Scientist: The starting design is this nanobody: QVQLVESGGGVVQPGRSLRLSCAASGFTGEVFSMGWYRQAPGKQRELVARILILTGYTNYADSVKGRFTISRDNSKNTMYLQMNSLKPEDTAVYYCAAVEVSEDFDYYQHWGQGTQVTVSS

Its target is the helical domain of Candida albicans phosphatidylinositol 4-kinase PIK1a: MPVAPHELRDTIKSRDLGLFQCIDLLKQHNDNIGVHHQLVQKLYSYSYDELEFFIPQFIQLLVNFETDSMALEDFLLHYCNQFPHFSLIVFWYLQAFLFELRNEPKSYSFQTVRKFINKL

A model of the two together, with the target as the first chain:
């Protein structure tokens, strides 16, 4: 169900929006670049411990929810560059996806993982 | 209206330096990133360097890492690309770019008109 822009804007700006809810919205709006950018901007407001806990969900978003927005990749690269432990966890999950998809090298998911690993 | 105006291009010898500038104006929404792209004759436009406005995080093409530096002066609303140790393969038209999102989630990828950089003996 589409939501009026002002309602979505108010939801994104709310201090009560939790990280799990933000991730759920990113899945729902993966095809809207503007919404995607605004939601990812919100991700920077959550604590490091929360973000680290949800790394598997960020990787699932990157790999399985195609978007024309670069925002999520930029977010992950920022945290990987700044926090070595975050980078190790991300790298490990990406290696697992690369192996899982090794027989589908032309797929969106495989190419996305390979391109992102090269940016690390 | 959004305007991105590049300057600082020119002809230089290999190994020399240039500094590109991009003066930006006219944004009505939130600017998420700014960056430099380049296009050599017969090639596709490629990302050179990008800076995220919120965090200051920078991203570079592998071919320019260690030689080019993107920076931004918030007081002048100006972005720079310092290009050191220039090589003939850096020859291209360089474009300033920005990503803006409106309050109604309209996405805009803005481009400047480009400035020529030529590196030759």
């Amino acid at each position: 169900m589409p939501v009026a822009p002002h309602e979505l804007r108010d939801t994104i700006k709310s201090r009560d929006l939790g990280l799990f809810q933000c991730i759920d919205l990113l899945k729902q709006h993966n095809d809207n670049i503007g919404v995607h950018h605004q939601l990812v901007q919100k991700l920077y407001s959550y604590s490091y411990d929360e973000l680290e806990f949800f790394i598997p969900q960020f990787i699932q978003l990157l790999v399985n929810f195609e978007t024309d927005s670069m925002a999520l990749e930029d977010f992950l690269l920022h945290y990987c560059n700044q926090f070595p432990h975050f980078s190790l966890i991300v790298f490990w999950y990406l290696q697992a996806f690369l192996f899982e998809l090794r027989n589908e090298p032309k797929s969106y998911s495989f190419q996305t993982v390979r391109k992102f690993i090269n940016k690390l | 209206q959004v305007q991105l105006v590049e300057s600082g291009g020119g002809v230089v010898q290999p190994g020399r330096s240039l500094r590109l500038s991009c003066a930006a104006s006219g944004f009505t929404g939130e600017v998420f990133s700014m960056g430099w792209y380049r296009q050599a004759p017969g090639k596709q436009r490629e990302l050179v360097a990008r800076i995220l406005i919120l965090t200051g995080y920078t991203n570079y093409a592998d071919s320019v890492k260690g030689r080019f530096t993107i920076s931004r002066d918030n007081s002048k609303n100006t972005m720079y690309l310092q290009m050191n140790s220039l090589k003939p393969e850096d020859t291209a038209v360089y474009y300033c770019a920005a990503v803006e999102v409106s309050e109604d989630f309209d996405y805009y990828q803005h481009w400047g008109q480009g400035t020529q950089v030529t590196v030759s003996s």

How does the binder sit?

Colleague: All structures and binding effects here are computed rather than measured. Numbering runs sequentially along each chain, without an antibody scheme.

In the binder's CDR3, Phe105 nestles among target Pro5, Leu8, Arg9, Ile12, Gly34, Val35 and Gln38. Binder Asp104 forms a salt bridge with that arginine, while binder Val101 and Tyr107 lie against the helix carrying target His37. CDR1 meets the same helix through Glu30 and Phe32. CDR2 covers the patch around target Tyr44, Asp74 and His78, with binder Arg50 pairing with the aspartate.

Scientist: Each step is compared with the incumbent, the best design so far. Should F32Y in CDR1 be avoided?

Colleague: Not necessarily; it's predicted to be neutral. The ring stays against target His37, trades Gln38 and Gln41 for Ala71, and gains a hydrogen bond to target Asp74. Gains and losses may cancel, and the starting design stays.

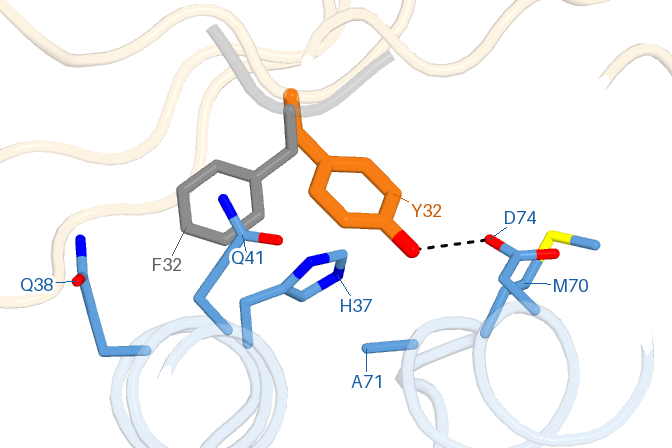
Binder mutation F32Y, with the old side chain gray, the new one orange, and target residues including His37, Ala71 and Asp74 blue. The close-ups each come from a single predicted structure, whose polar contacts are dashed; a bond that most other predictions lack is treated as absent in the text.

Scientist: Would V101Q in CDR3 disrupt binding?

Colleague: Yes, predicted binding is severely disrupted. The valine rests against target Gly34 and His37, whereas the variant has no reliable placement. The longer, polar glutamine may fit poorly in this version of the interface, so valine stays.

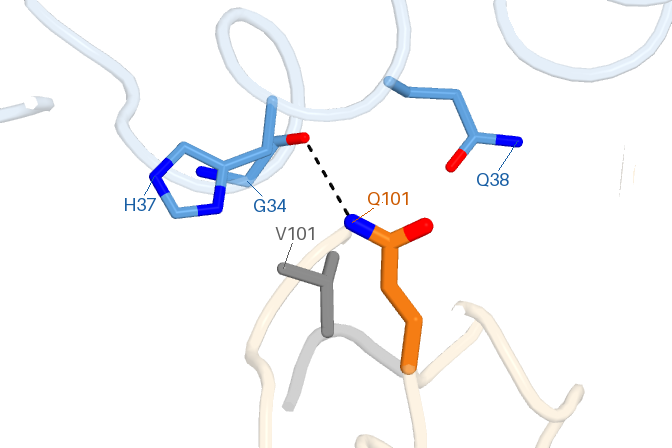
Binder mutation V101Q, with target Gly34, His37 and Gln38.

Scientist: Claim: L52A in CDR2 makes a better binder than the incumbent. Agree or disagree?

Colleague: Disagree; it's predicted to bind worse. Leucine leans on target Asp74, and alanine seems too short to maintain any contact. A new salt bridge from binder Glu103 to target Arg9 doesn't rescue the mutation.

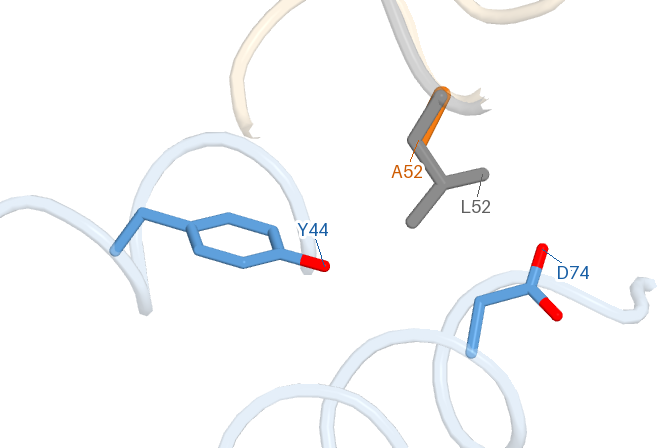
Binder mutation L52A, with target Tyr44 and Asp74.

Scientist: True or false: F32Y+L52V+E103D would boost affinity.

Colleague: True, predicted affinity rises sharply, and this becomes the incumbent. Binder Tyr32 hydrogen-bonds to target Asp74, which the shorter binder Val52 still reaches. In CDR3, Glu103's backbone hydrogen bond to target Arg9 gives way to Asp103 lying against target Arg9 and Lys13, with a salt bridge to the lysine. Binder Ser102 also gains a backbone hydrogen bond to target Gln38. F32Y alone is neutral and the others aren't isolated, so the credit belongs to the combination.

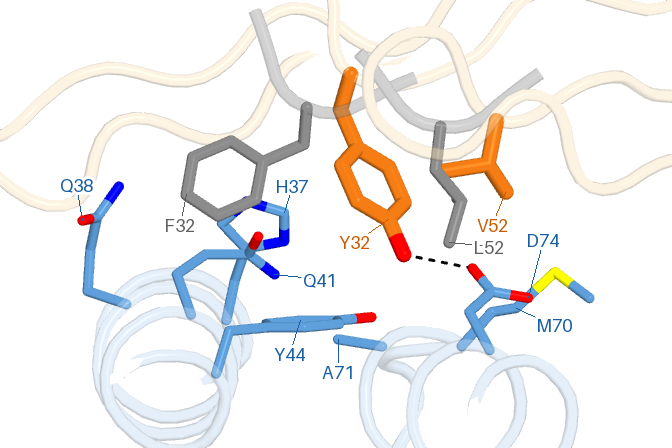
Binder mutations F32Y and L52V, with target residues including His37, Tyr44 and Asp74.

Scientist: Imagine the incumbent with only Y32N+F105L+Y107I changed. How would its affinity compare?

Colleague: Far lower in the prediction, so it is set aside. The binder gives up the rings that meet target Asp74, the pocket around Leu8, and Ile33 and His37. Smaller side chains probably cover those surfaces poorly, but the variant's position is uncertain and no single mutation can be blamed.

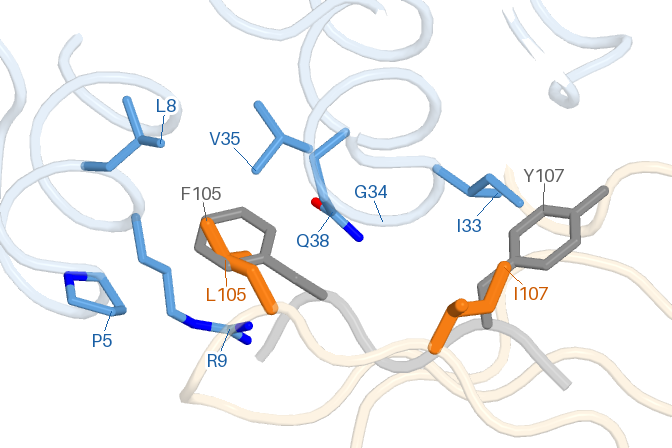
Binder mutations F105L and Y107I, with target residues including Leu8, Ile33 and Val35.

Scientist: True or false: F105G in CDR3 strengthens binding.

Colleague: False; modelled binding gets much weaker. Phenylalanine fills a largely nonpolar pocket between helices, whereas glycine only grazes target Gly34 and Gln38. Emptying that pocket is the likely cost, and the ring stays.

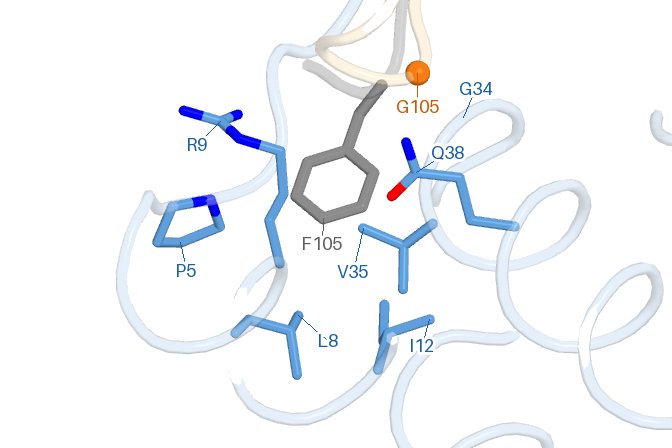
Binder mutation F105G, with target Pro5, Leu8, Arg9, Ile12, Gly34, Val35 and Gln38.

Scientist: Should D103Q in CDR3 be avoided?

Colleague: Not necessarily; the computed effect is neutral. Uncharged glutamine still touches target Lys13 but loses the salt bridge and the contact with target Arg9. That charge pair therefore seems dispensable, although the incumbent keeps its aspartate.

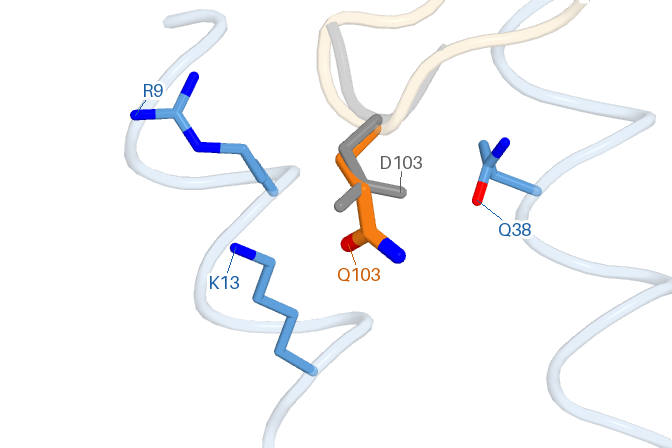
Binder mutation D103Q, with target Arg9, Lys13 and Gln38.

Scientist: Would N59Y in CDR2 disrupt binding?

Colleague: No, predicted binding looks undisturbed. Asparagine only brushes target Lys119, while the larger tyrosine reaches target Leu77 and hydrogen-bonds to Asp74. Elsewhere, binder Arg50 loses touch with target Met70. The new contacts bring no net benefit, so asparagine stays.

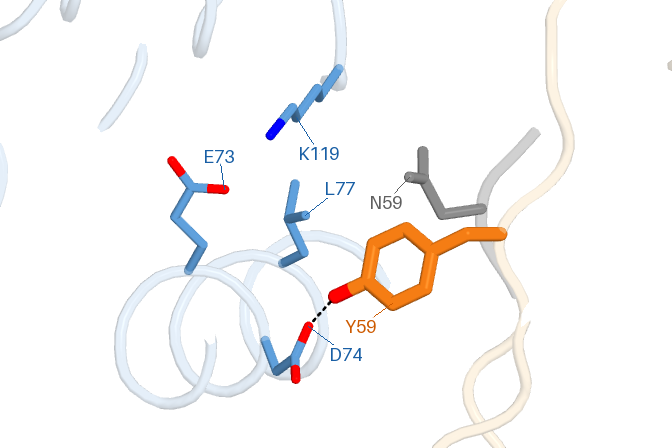
Binder mutation N59Y, with target Glu73, Asp74, Leu77 and Lys119.

Scientist: Claim: E30D+D103E+Y108K binds better than the incumbent. Agree or disagree?

Colleague: Disagree; it's predicted to be about equal and isn't kept. Binder positions 30 in CDR1 and 108 in CDR3 have no lasting target contact before or after. Glutamate at binder position 103 preserves the charge and the salt bridge to target Lys13, which fits the lack of change.

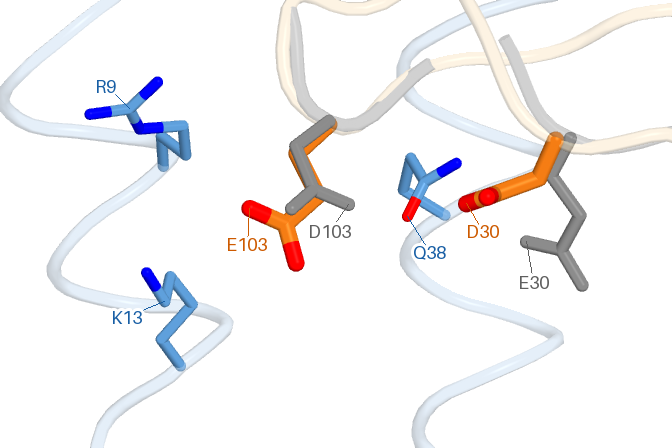
Binder mutations D103E and E30D, with target Arg9, Lys13 and Gln38.

Scientist: True or false: Y107S in CDR3 would boost affinity.

Colleague: False; predicted affinity goes down, so tyrosine stays. Its ring spans target Ile33 and His37, but serine reaches only the isoleucine. Binder Asp103 also loses its salt bridge to target Lys13, suggesting that the ring both covers the histidine and helps position the loop.

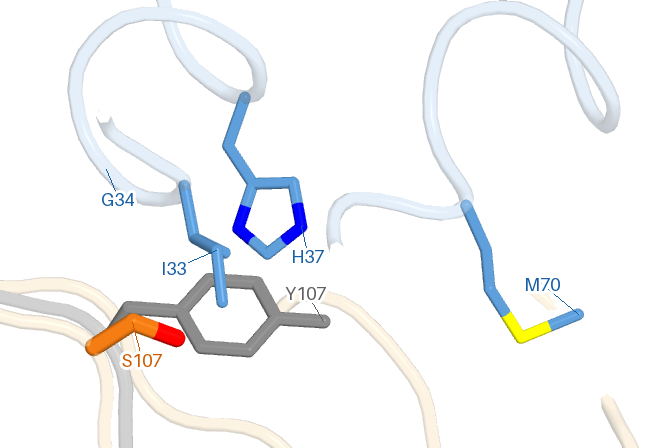
Binder mutation Y107S, with target Ile33, Gly34, His37 and Met70.

Scientist: Imagine Y107E as the only change instead. How would affinity compare?

Colleague: It's expected to be far below the incumbent's. Glutamate likewise keeps target Ile33 and loses His37. The loop gives up both the bridge to target Lys13 and binder Ser102's backbone bond to target Gln38. Placing a charge beside a nonpolar isoleucine may add to the cost of removing the ring.

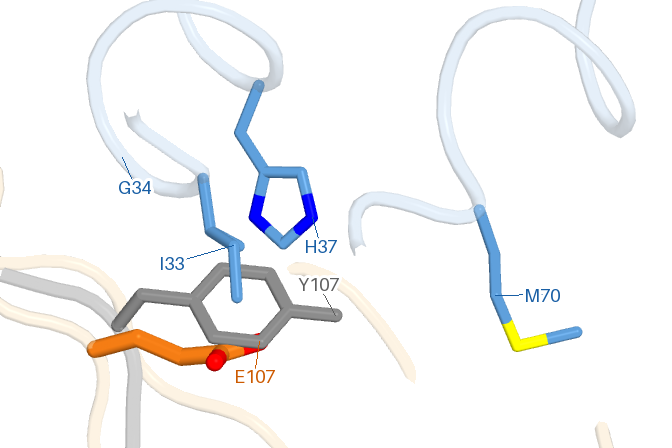
Binder mutation Y107E, with target Ile33, Gly34, His37 and Met70.

Scientist: True or false: R50Y+N59Y+S102E, across CDR2 and CDR3, strengthens binding.

Colleague: False; computed binding is much weaker, and the incumbent stands. No dependable arrangement emerges. Tyrosine cannot reproduce binder Arg50's salt bridge to target Asp74, and S102E adds bulk and charge where the backbone meets target Gln38. Since N59Y alone is neutral, suspicion falls on those two, but this step can't separate them.

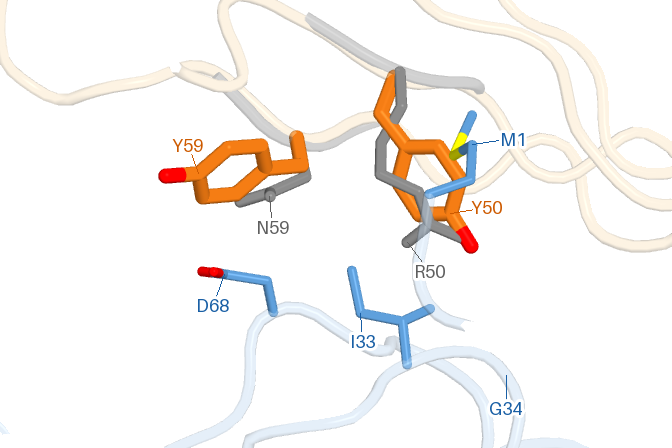
Binder mutations R50Y and N59Y, with the old binder overlaid on the new pose and target Met1, Ile33, Gly34 and Asp68 drawn.

Scientist: Should T55S in CDR2 be avoided?

Colleague: No, it boosts predicted binding and joins the incumbent. Serine lacks threonine's methyl group but still sits against target Tyr44 and His78, so the local contacts don't explain the gain. The binder may settle differently: its Glu30 regains a hydrogen bond to target Gln41 and its Tyr32 picks up target Gln41 and Ala71, although its Ser102 loses the bond to target Gln38.

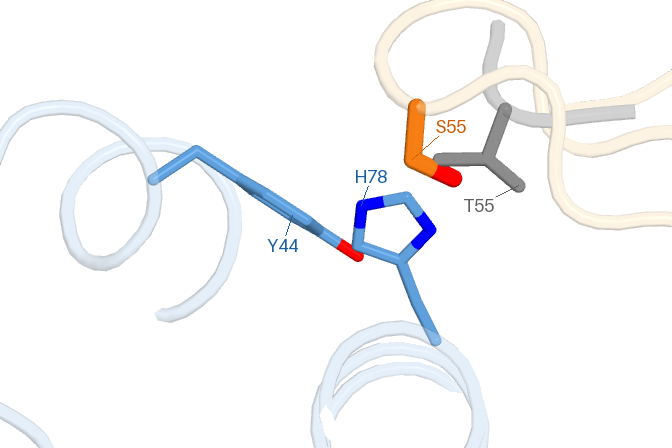
Binder mutation T55S, with target Tyr44 and His78.

Scientist: Would V101Q disrupt binding on this incumbent?

Colleague: No, here it enhances predicted binding and is carried forward. Valine rests on target Gly34, His37 and Gln38, while glutamine's amide hydrogen-bonds to target His37 and Gln41. Binder Ser102 recovers its backbone bond too. The same mutation fares very badly in the starting design, so the intervening mutations presumably let the amide find its partners, though which ones matter is unresolved.

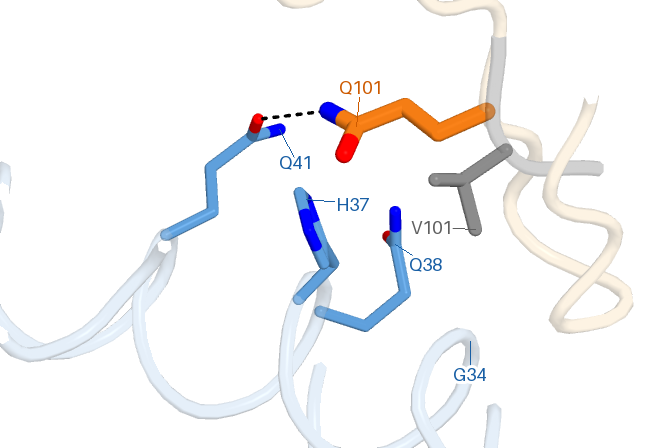
Binder mutation V101Q, with target Gly34, His37, Gln38 and Gln41.

Scientist: Claim: R50N in CDR2 gives a better binder. Agree or disagree?

Colleague: Disagree; it's predicted to bind far worse and is dropped. Arginine lies along target Met70 and pairs with Asp74. Short, neutral asparagine can't form that salt bridge, and the variant can't be placed with confidence. That suggests the arginine anchors this side of the interface.

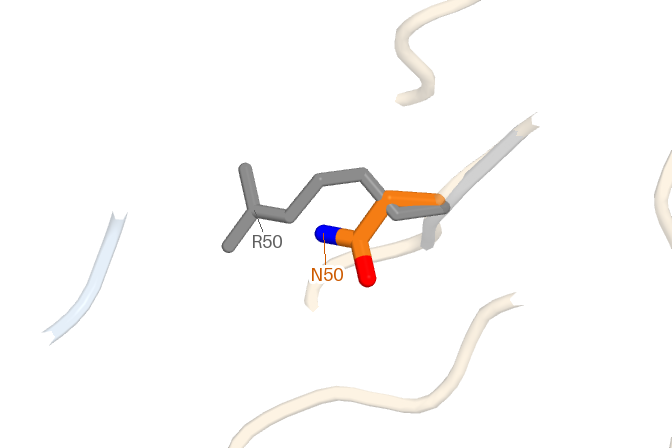
Binder mutation R50N, with the old binder overlaid on the new pose and no target residues drawn.

Scientist: True or false: Y107S would boost the present incumbent's affinity.

Colleague: False; modelled affinity falls steeply, and tyrosine stays. Serine again holds target Ile33 but not His37. Binder Gln101 also trades its hydrogen bond to target Gln41 for one to the backbone of target Gly34, which again suggests that the ring supports its loop neighbours.

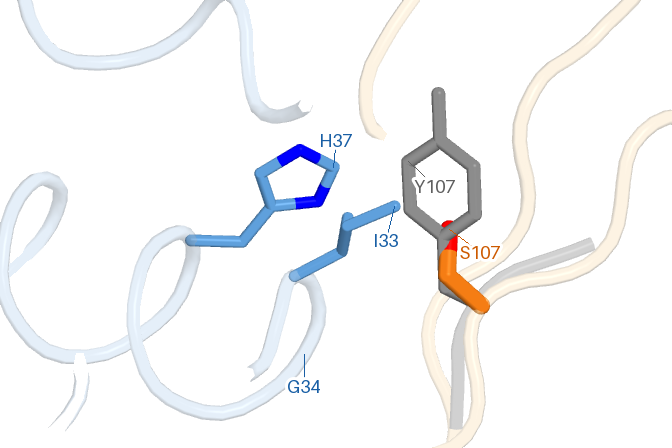
Binder mutation Y107S, with target Ile33, Gly34 and His37.

Scientist: Imagine a version differing only by L54N in CDR2. How would it compare?

Colleague: Predicted affinity is roughly unchanged. Leucine contacts target Gln41 and Tyr44, while the polar asparagine just skims the glutamine. That packing apparently contributes little, but with no gain, leucine remains.

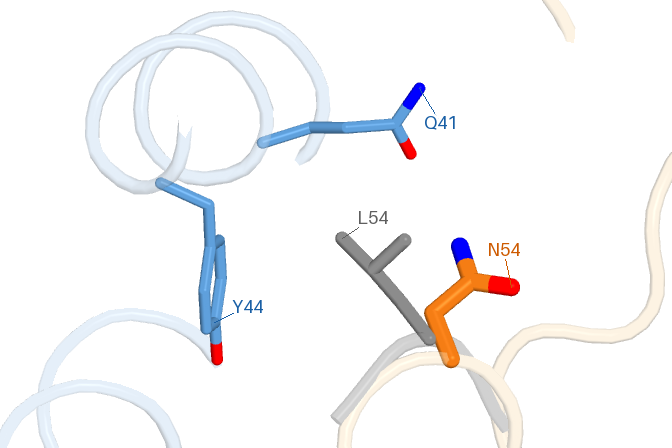
Binder mutation L54N, with target Gln41 and Tyr44.

Scientist: True or false: V52A+Q101V+D103E strengthens binding.

Colleague: False; predicted binding gets much weaker, with no trustworthy pose, and the incumbent holds. The binder loses the amide that bonds to target His37 and Gln41, and shortens the side chain against target Asp74. Earlier steps make both plausible costs, more so than the charge-preserving D103E, but none is isolated here.

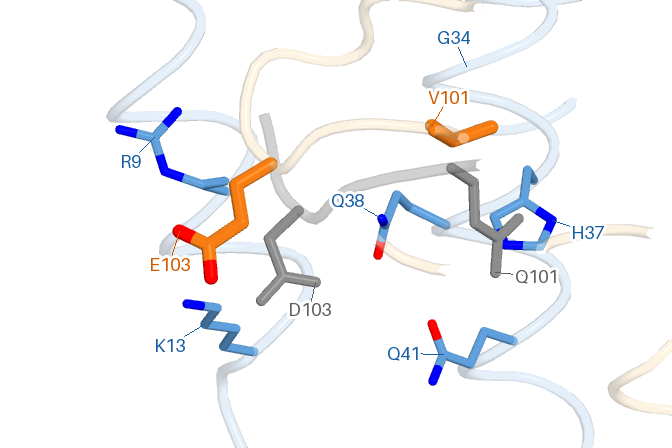
Binder mutations Q101V and D103E, with target residues including Arg9, Lys13, His37 and Gln41.

Scientist: Should S55N in CDR2 be avoided?

Colleague: Not necessarily; it's neutral in the prediction. Asparagine keeps serine's contacts with target Tyr44 and His78, adding a hydrogen bond to the former and a backbone one to the latter. Binder Glu30 loses target Gln41 and binder Tyr57 loses target His78, perhaps offsetting those gains. Serine stays.

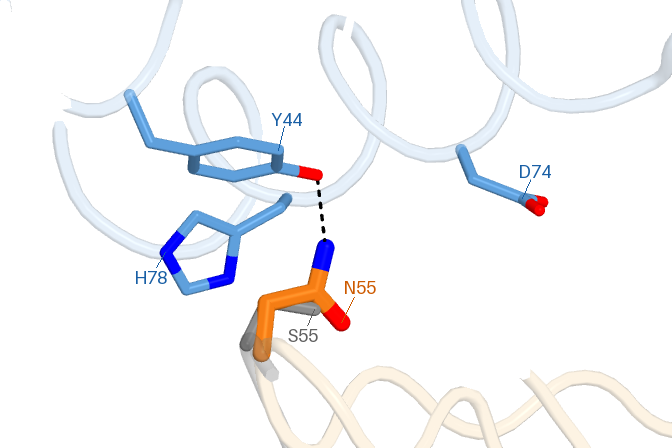
Binder mutation S55N, with target Tyr44, Asp74 and His78.

Scientist: Which design comes out best overall?

Colleague: The one carrying F32Y+L52V+T55S+V101Q+E103D. It is predicted to bind far better than the start, with a confidently modelled interface. Its sequence is: QVQLVESGGGVVQPGRSLRLSCAASGFTGEVYSMGWYRQAPGKQRELVARIVILSGYTNYADSVKGRFTISRDNSKNTMYLQMNSLKPEDTAVYYCAAVEQSDDFDYYQHWGQGTQVTVSS

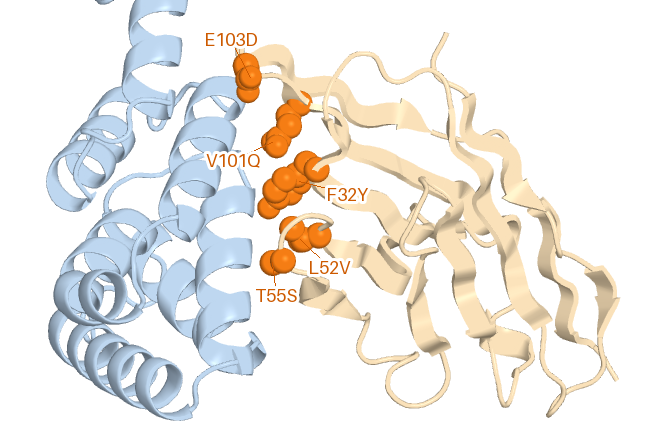
The whole final complex, with the target pale blue, the binder pale orange, and side chains that differ from the start as orange spheres.

Scientist: So what does this target want from a binder?

Colleague: The predictions favor aromatic rings in CDR3 and a long, positive side chain in CDR2. Binder Phe105 fills the pocket around target Leu8, Ile12 and Val35, binder Tyr107 covers target Ile33 and His37, and binder Arg50 pairs with target Asp74.

Around that aspartate, the favored design has a hydrogen-bonding tyrosine at binder position 32 and valine at 52, adopted together with an aspartate at 103. Serine or asparagine suits binder position 55. Glutamine at 101 bridges target His37 and Gln41, but its predicted benefit appears only in the design already carrying the other adopted mutations. Binder positions 54, 59 and 103 tolerate the single mutations tried, so an extra hydrogen bond or salt bridge is no promise of improvement.

The predictions argue against emptying the pocket at binder position 105, putting a small or acidic residue at 107, giving up the arginine at 50, or trimming 52 to alanine.